Side-chain replacements in a minibinder against a thioredoxin fold protein

Our target is a thioredoxin fold domain-containing protein from Traorella massiliensis: MKKLILGLCMSLALFGCSSQPSYDRSTDMGTIHTLSLDEVLERMENGETFMFAFTMESCHNCEDFKENILSDYIRDHGFEFNEVVLDNEKDPQSVYDFVAEHPNPADQIPEGYSETDVLTPTFYFVKDGEVEDIFVGANLTEKQFDEYIQKYQLDKVEEQE

Our starting binder is a minibinder of 63 residues: NLTEEDVRYMALMDVREQFDLSEDDEVTITVDEVEEGGETYYIVFTFINGKLVMIRQFPKELQ

Folding the sequences together gives this model.
């Protein structure tokens, strides 16, 4: 099937590469919102497609992501970046329960940590109310972040001509 | 094998390593025991100045 992969790329060019980018990407400035975990759960119950990240005020890696990637990226990608700031959560048990239900991917866990440890930043991508992708931590590149945004079409134009 | 005192100490070491604490910072650690699938776990919540900063899970019995 390796030859079909190259031929499939040619075939998908009839649908995928130029016609599958069927969504127009917004170049407007995106937004940053703080959600409670309860608000995340409500949006999931409503079947929404969105992303959020667990962060903390004193999280060095969170600051690095915001300064080195998010601040530039959000200026010309019209998507909603949501964060659940752990400092603000009044029910730590519910945070633990969330991570226990949506464990960290085994190949992304730092040495000495478990699948159910709450780590920041951790990015969650929700499709139709279900957590579909999780990315843990400091190794997220702008290219990888953009690939997630495109996978879930989080920067699609709301009004098309 | 692990006691509540053990996991409390481990959580304290973790927070000291990951955060720039001053002598004015108050660290509070709570430890819960839970059973899941016939195994017992400690769930450790760590707070700095009343704000949640870390949640860790440790198996009570070594594997």
């Amino acid at each position: 099937m390796k030859k079909l992969i190259l031929g499939l790329c040619m075939s998908l060019a009839l649908f995928g590469c130029s016609s599958q980018p069927s969504y127009d990407r917004s170049t407007d400035m995106g937004t940053i919102h703080t959600l409670s975990l309860d608000e995340v759960l409500e949006r999931m119950e409503n079947g929404e497609t969105f992303m959020f990240a667990f962060t903390m005020e004193s999280c060095h890696n969170c600051e690095d992501f915001k300064e080195n990637i998010l601040s530039d990226y959000i200026r010309d990608h019209g998507f909603e970046f949501n964060e659940v700031v752990l400092d603000n959560e009044k029910d730590p048990q519910s945070v633990y329960d969330f991570v226990a239900e949506h464990p960290n991917p085994a190949d992304q866990i730092p040495e000495g940590y478990s699948e159910t440890d709450v780590l920041t930043p951790t990015f969650y991508f929700v499709k139709d109310g279900e957590v579909e992708d999780i990315f843990v931590g400091a190794n997220l590149t702008e290219k990888q972040f953009d690939e997630y945004i495109q996978k879930y079409q989080l920067d699609k134009v709301e009004e098309q001509e | 094998n692990l006691t509540e005192e053990d996991v409390r100490y481990m959580a304290l070491m973790d927070v000291r390593e990951q955060f720039d604490l001053s002598e004015d910072d108050e660290v509070t650690i709570t430890v819960d025991e839970v059973e899941e699938g016939g195994e017992t776990y400690y769930i450790v919540f760590t707070f700095i100045n009343g704000k949640l900063v870390m949640i860790r899970q440790f198996p009570k019995e070594l594997q």

Let's look at the site. The target offers a helical stretch carrying P92, Q93, V95, Y96 and D97, a loop running from G112 to V118, and another loop with M56, E57 and S58. The binder lays I43, F45 and F47, from its second strand, against the helical stretch. Its third strand runs from K51, which forms a salt bridge with target E57, to I55, R56 and Q57, which meet the G112 to V118 loop. Binder Q18 and F19 reach target Y113 and M56, respectively.

Every structure here is computed, and so is every verdict on whether binding rises, falls or holds. Each candidate is made from the best design so far, which we call the template, and compared with it. Replacements always refer to the binder.

Candidate 1. We begin with F47I, which is predicted to destabilize the complex. In the template, this second-strand phenylalanine rests against target P92; with isoleucine, the binder cannot be placed reliably. Aromatic faces often stack well on proline rings, and a smaller, branched side chain may be a poor substitute. We keep F47.

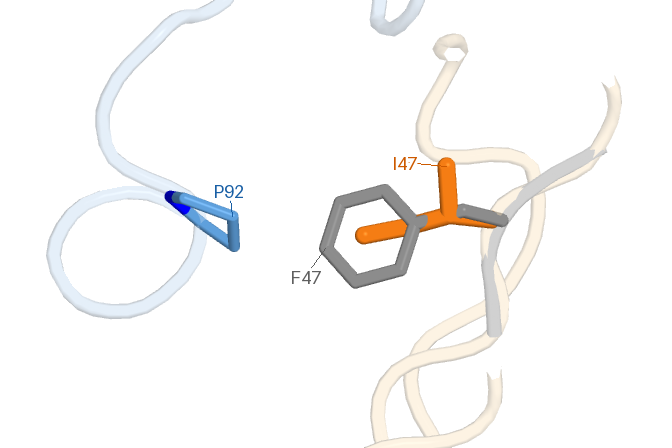
F47I is overlaid on the template's pose near target P92, with the old side chain gray, the new one orange and the target residue blue. Only one of the repeated predictions is pictured each time, with dashes for its possible hydrogen bonds; the description keeps to bonds found in a majority of the models.

Candidate 2. The E36R variant is expected to bind the target better. The glutamate, on the first strand, has no consistent partner, and the arginine only grazes target Y96 and A100, so the contacts explain little. One possibility is that trading negative charge for positive suits a site with acidic residues such as D97 and D117. E36R enters the template.

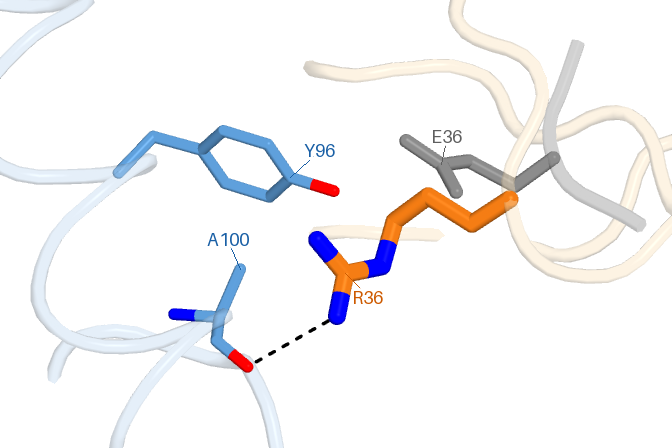
E36R is shown with target Y96 and A100.

Candidate 3. With V34E/I55V, the binder is modelled as binding more tightly than the template. On the first strand, V34 only brushes target Y96, whereas E34 hydrogen-bonds to target Q93, despite lying near the like charge of D97. On the third strand, the shorter V55 gives up target V95 but still touches Y96 and V118 and keeps its backbone hydrogen bond to V118. The new polar contact may help, but we cannot divide the credit. Both replacements carry forward.

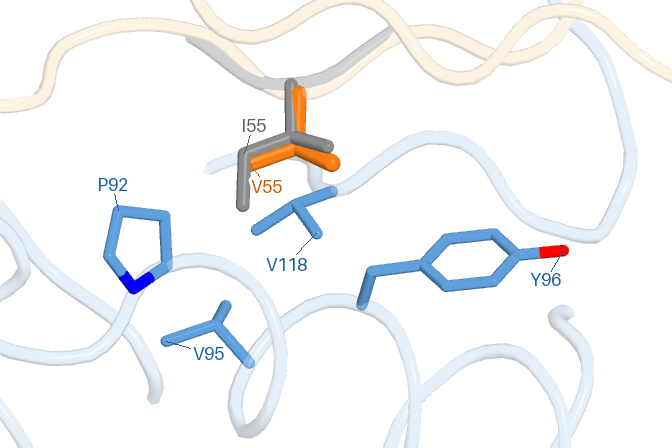
I55V is shown among target P92, V95, Y96 and V118.

Candidate 4. The computed outcome of Q18L/F45Q is a much less stable complex. Leucine in the first helix cannot make the side-chain hydrogen bond that Q18 offers target Y113. Glutamine at 45 removes the ring that covers target P92, Q93 and Y96. No dependable arrangement of the two proteins emerges, and either loss could be responsible. The template stays.

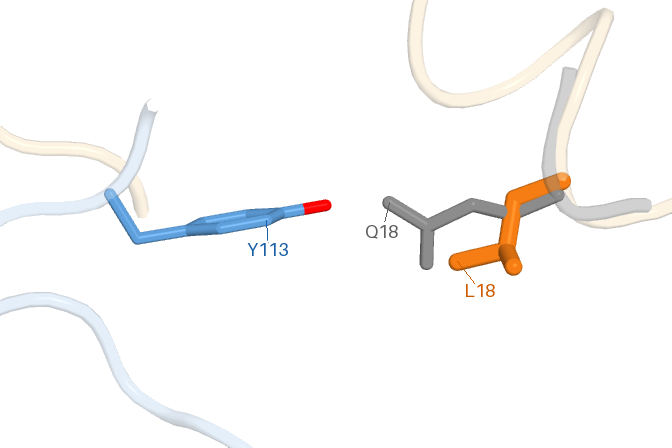
Q18L is overlaid on the template's pose beside target Y113.

Candidate 5. The E34R/V53F variant is predicted to bind far worse. Locally it looks attractive: R34 keeps the hydrogen bond to target Q93, leans on Y96 and forms a salt bridge with D97. But F53, on the third strand, only skims target M56 and S58, much as valine skimmed M56, and binder F19 loses its contact with M56. Perhaps the added ring displaces F19, though the pair leaves the cause open. We take neither replacement.

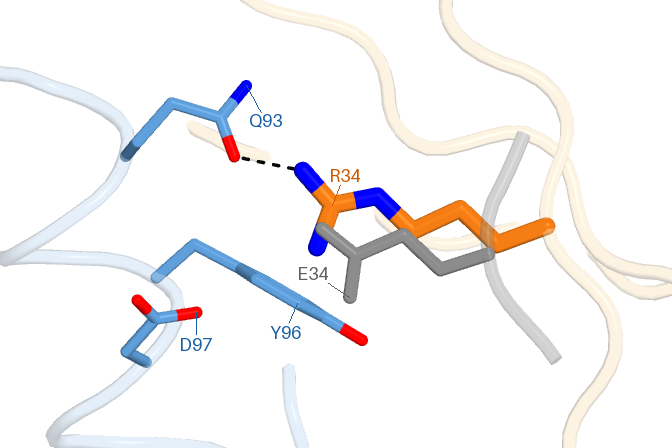
E34R is shown with target Q93, Y96 and D97.

Candidate 6. With Q18Y, the binder is expected to hold the target less tightly than the template does. Tyrosine preserves the hydrogen bond to target Y113 and adds packing against that residue, so the contacts do not explain the decline. Notice that an added contact is no guarantee of improvement. Q18 stays.

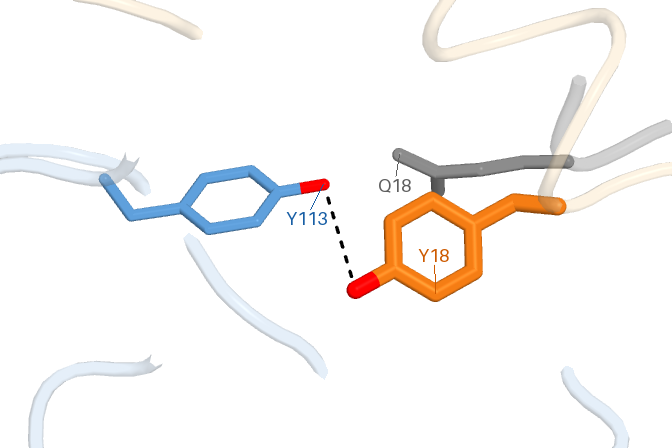
Q18Y is shown next to target Y113.

Candidate 7. I43M greatly destabilizes the modelled complex. The second-strand isoleucine sits against target Y96, and with methionine the binder's position becomes uncertain. Both residues are hydrophobic, so that property alone seems insufficient. Methionine is longer, unbranched and more flexible, and may support the tyrosine ring less well. We keep I43.

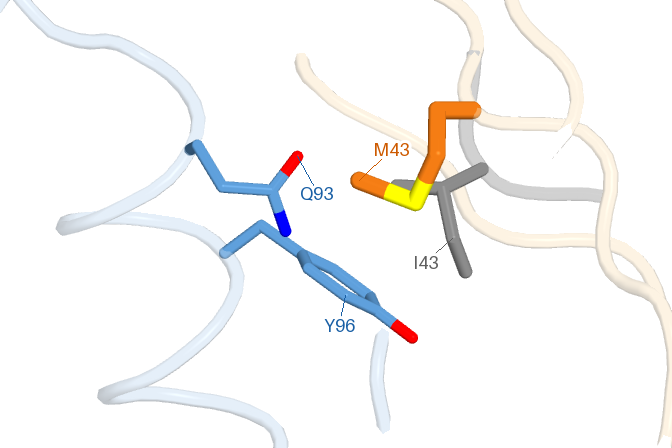
I43M is shown with target Q93 and Y96.

Candidate 8. The R56P variant binds far worse, according to the prediction. R56 hydrogen-bonds to the backbone of target G112, lies along Y113 and D117, and forms a salt bridge with D117. Proline has neither the reach nor the charge for this, and its constrained backbone may also distort the third strand. No trustworthy bound structure results, and R56 stays.

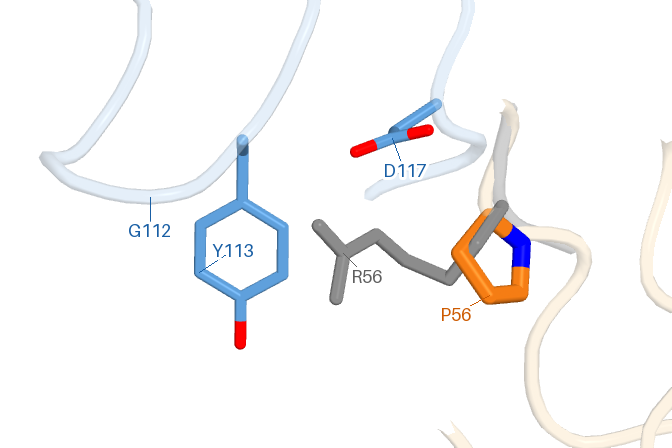
R56P is overlaid on the template's pose with target G112, Y113 and D117.

Candidate 9. With F19I/R36K, computed binding is about as tight as the template's. In the binder's loop, I19 keeps the contact with target M56 but loses S58. K36 hydrogen-bonds to target Y96, which arginine only grazed. Elsewhere, binder L52 gains contact with target V95, while binder E34 loses both its bond to target Q93 and its closeness to D97. These gains and losses may cancel, and the template is unchanged.

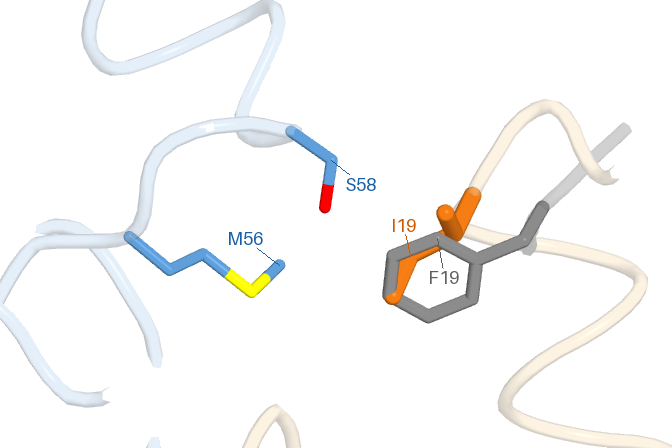
F19I is shown with target M56 and S58.

Candidate 10. The predicted outcome of F45T is a large loss of stability. Threonine is generally comfortable in a strand, but it is probably too small and polar to cover target P92, Q93 and Y96 as phenylalanine does. The binder no longer settles convincingly on the site. Here position 45 changes alone, so we can attribute the loss to it, and we keep F45.

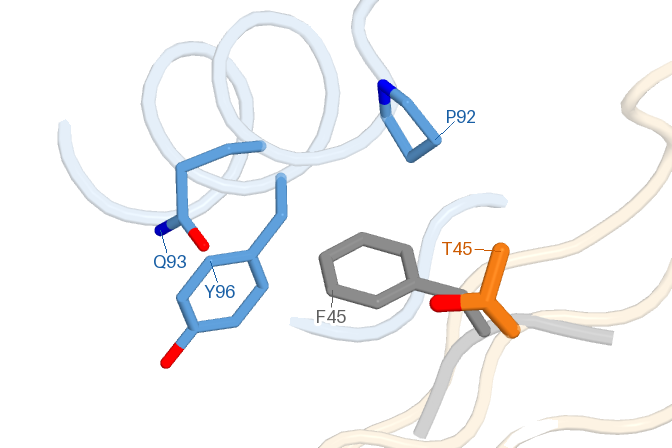
F45T is shown with target P92, Q93 and Y96.

Candidate 11. The I43L variant is expected to bind about equally well. Leucine rests against target Y96 just as isoleucine does. Set beside the methionine result, this suggests that the position favors a branched hydrophobic side chain, with some freedom in where the branch falls. With no clear gain, the template keeps I43.

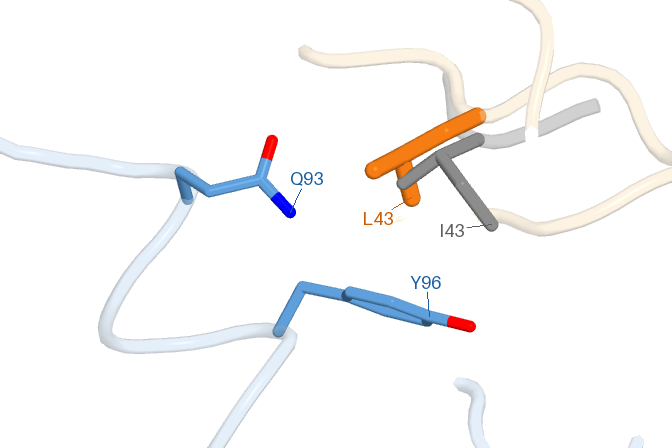
I43L is shown with target Q93 and Y96.

Candidate 12. With L52F, the binder is modelled as binding much less tightly than the template. L52, on the third strand, nestles against target P92, and the phenylalanine variant has no well-defined placement. A rigid ring may be too bulky here, even though binder F47 meets the same proline with one. We keep L52.

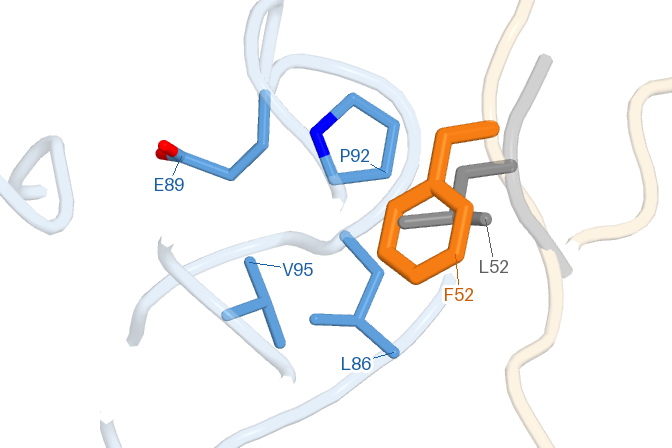
L52F is shown among target L86, E89, P92 and V95.

Candidate 13. F45E is predicted to destabilize the complex severely. The ring lying across target P92, Q93 and Y96 gives way to a carboxylate, and we get no reliable picture of the new contacts. Burying a charge would be costly, but neutral threonine also fares badly, so loss of the broad aromatic surface is the likelier common cause. F45 stays.

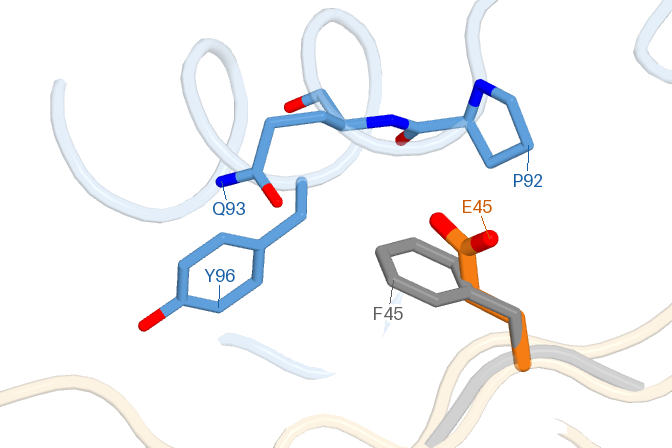
F45E is overlaid on the template's pose with target P92, Q93 and Y96.

Candidate 14. The R56E variant is computed to bind far worse. Glutamate cannot replace arginine's hydrogen bond to the backbone of target G112, and it would face D117 with a like charge where there was a salt bridge. That repulsion is an inference, since the variant's position on the target is unresolved. Still, the sensitivity here clearly extends beyond proline. We keep R56.

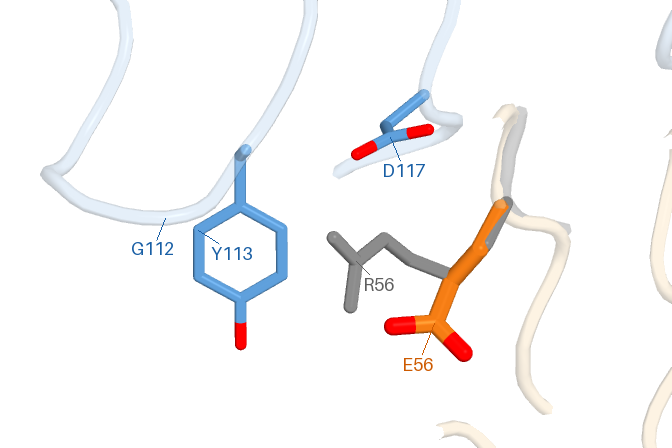
R56E is overlaid on the template's pose with target G112, Y113 and D117.

Candidate 15. With Q57S, the binder is predicted to bind much more tightly than the template. The third-strand glutamine hydrogen-bonds to target Y96 and T116 and presses against T116. Serine bonds to target S114 and T116, and the backbone hydrogen bond to D117 survives. Meanwhile, binder R36 gains a hydrogen bond to target T116. The smaller side chain plausibly fits closer to the loop and leaves room for that arginine. Q57S joins the template.

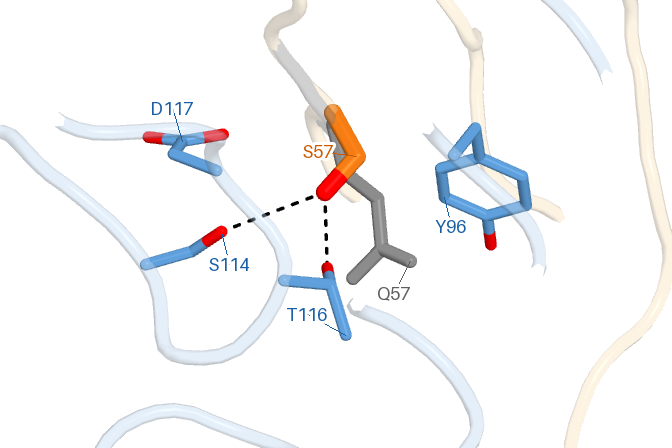
Q57S is shown with target Y96, S114, T116 and D117.

Candidate 16. The modelled outcome of V55E/R56H is a sharply destabilized complex. V55E puts a charge where valine meets target Y96 and V118. R56H supplies a shorter, mostly neutral side chain that is unlikely to keep the salt bridge with target D117. The binder cannot be located with any certainty, and either replacement might account for that. Neither is kept.

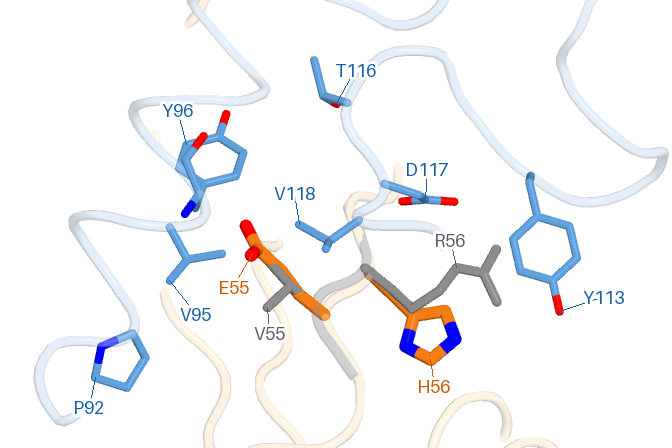
V55E/R56H is overlaid on the template's pose near target residues including Y96, Y113, D117 and V118.

Candidate 17. The R36Q/F45Y variant is expected to bind worse. In this template, R36 hydrogen-bonds to target Y96 and T116 and lies against T116; glutamine retains only the bond to Y96. Y45 covers target P92, Q93 and Y96 as phenylalanine does. The lost T116 contacts and positive charge are plausible causes, but we cannot exclude a cost from the added hydroxyl. The template stays.

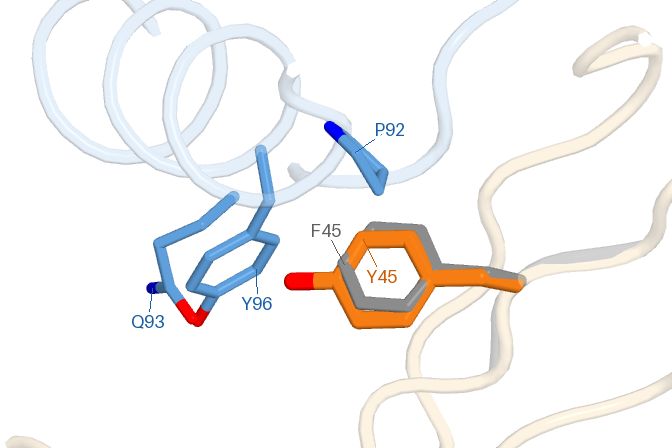
F45Y is shown with target P92, Q93 and Y96.

Candidate 18. With F19W/R56M, predicted binding is far weaker than the template's. W19 touches target M56 but loses S58. M56 of the binder still lies along target Y113 and D117, but without the salt bridge or the hydrogen bond to G112, and binder R36 loses its bond to target T116. This suggests that packing alone is insufficient at binder position 56, although the tryptophan may share the blame. We keep neither.

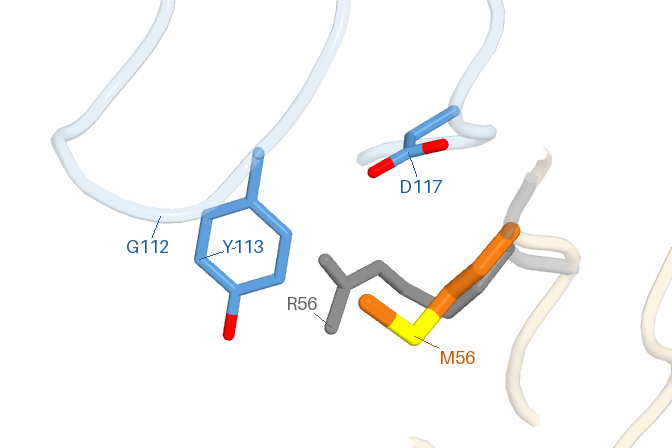
R56M is shown with target G112, Y113 and D117.

That leaves V34E/E36R/I55V/Q57S as our best design. Its interface is modelled with confidence, and it is predicted to bind far better than the starting binder. Here is its sequence: NLTEEDVRYMALMDVREQFDLSEDDEVTITVDEEERGGETYYIVFTFINGKLVMVRSFPKELQ

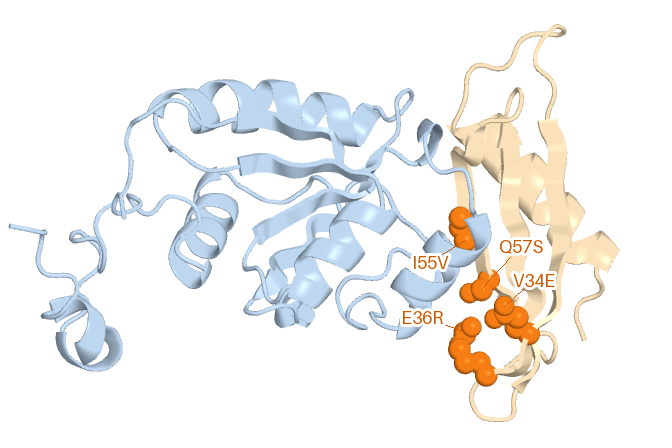
The whole final complex is shown with the target pale blue, the binder pale orange and the side chains that differ from the start as orange spheres.

So what does this target want from a binder? Over the target's P92 to Y96 stretch, the predictions favor hydrophobic side chains of particular shapes: phenylalanine at binder positions 45 and 47, isoleucine or leucine at 43, and leucine at 52. Along the target's G112 to V118 loop, they favor arginine at binder position 56, a small hydrogen-bonding serine at 57, and arginine at 36 reaching toward target T116 and Y96. Valine at 55, paired through its backbone with target V118, and glutamate at 34, bonded to target Q93, are supported as a pair. Binder Q18, F19 and K51 complete the interface, though K51 is never varied.

The predictions argue against small polar or acidic residues at binder position 45, proline or glutamate at 56, methionine at 43, isoleucine at 47, and the aromatic replacements at 18 and 52. What they favor overall is closely fitted packing on the target's helix, together with positive charge and hydrogen bonds directed at its loop.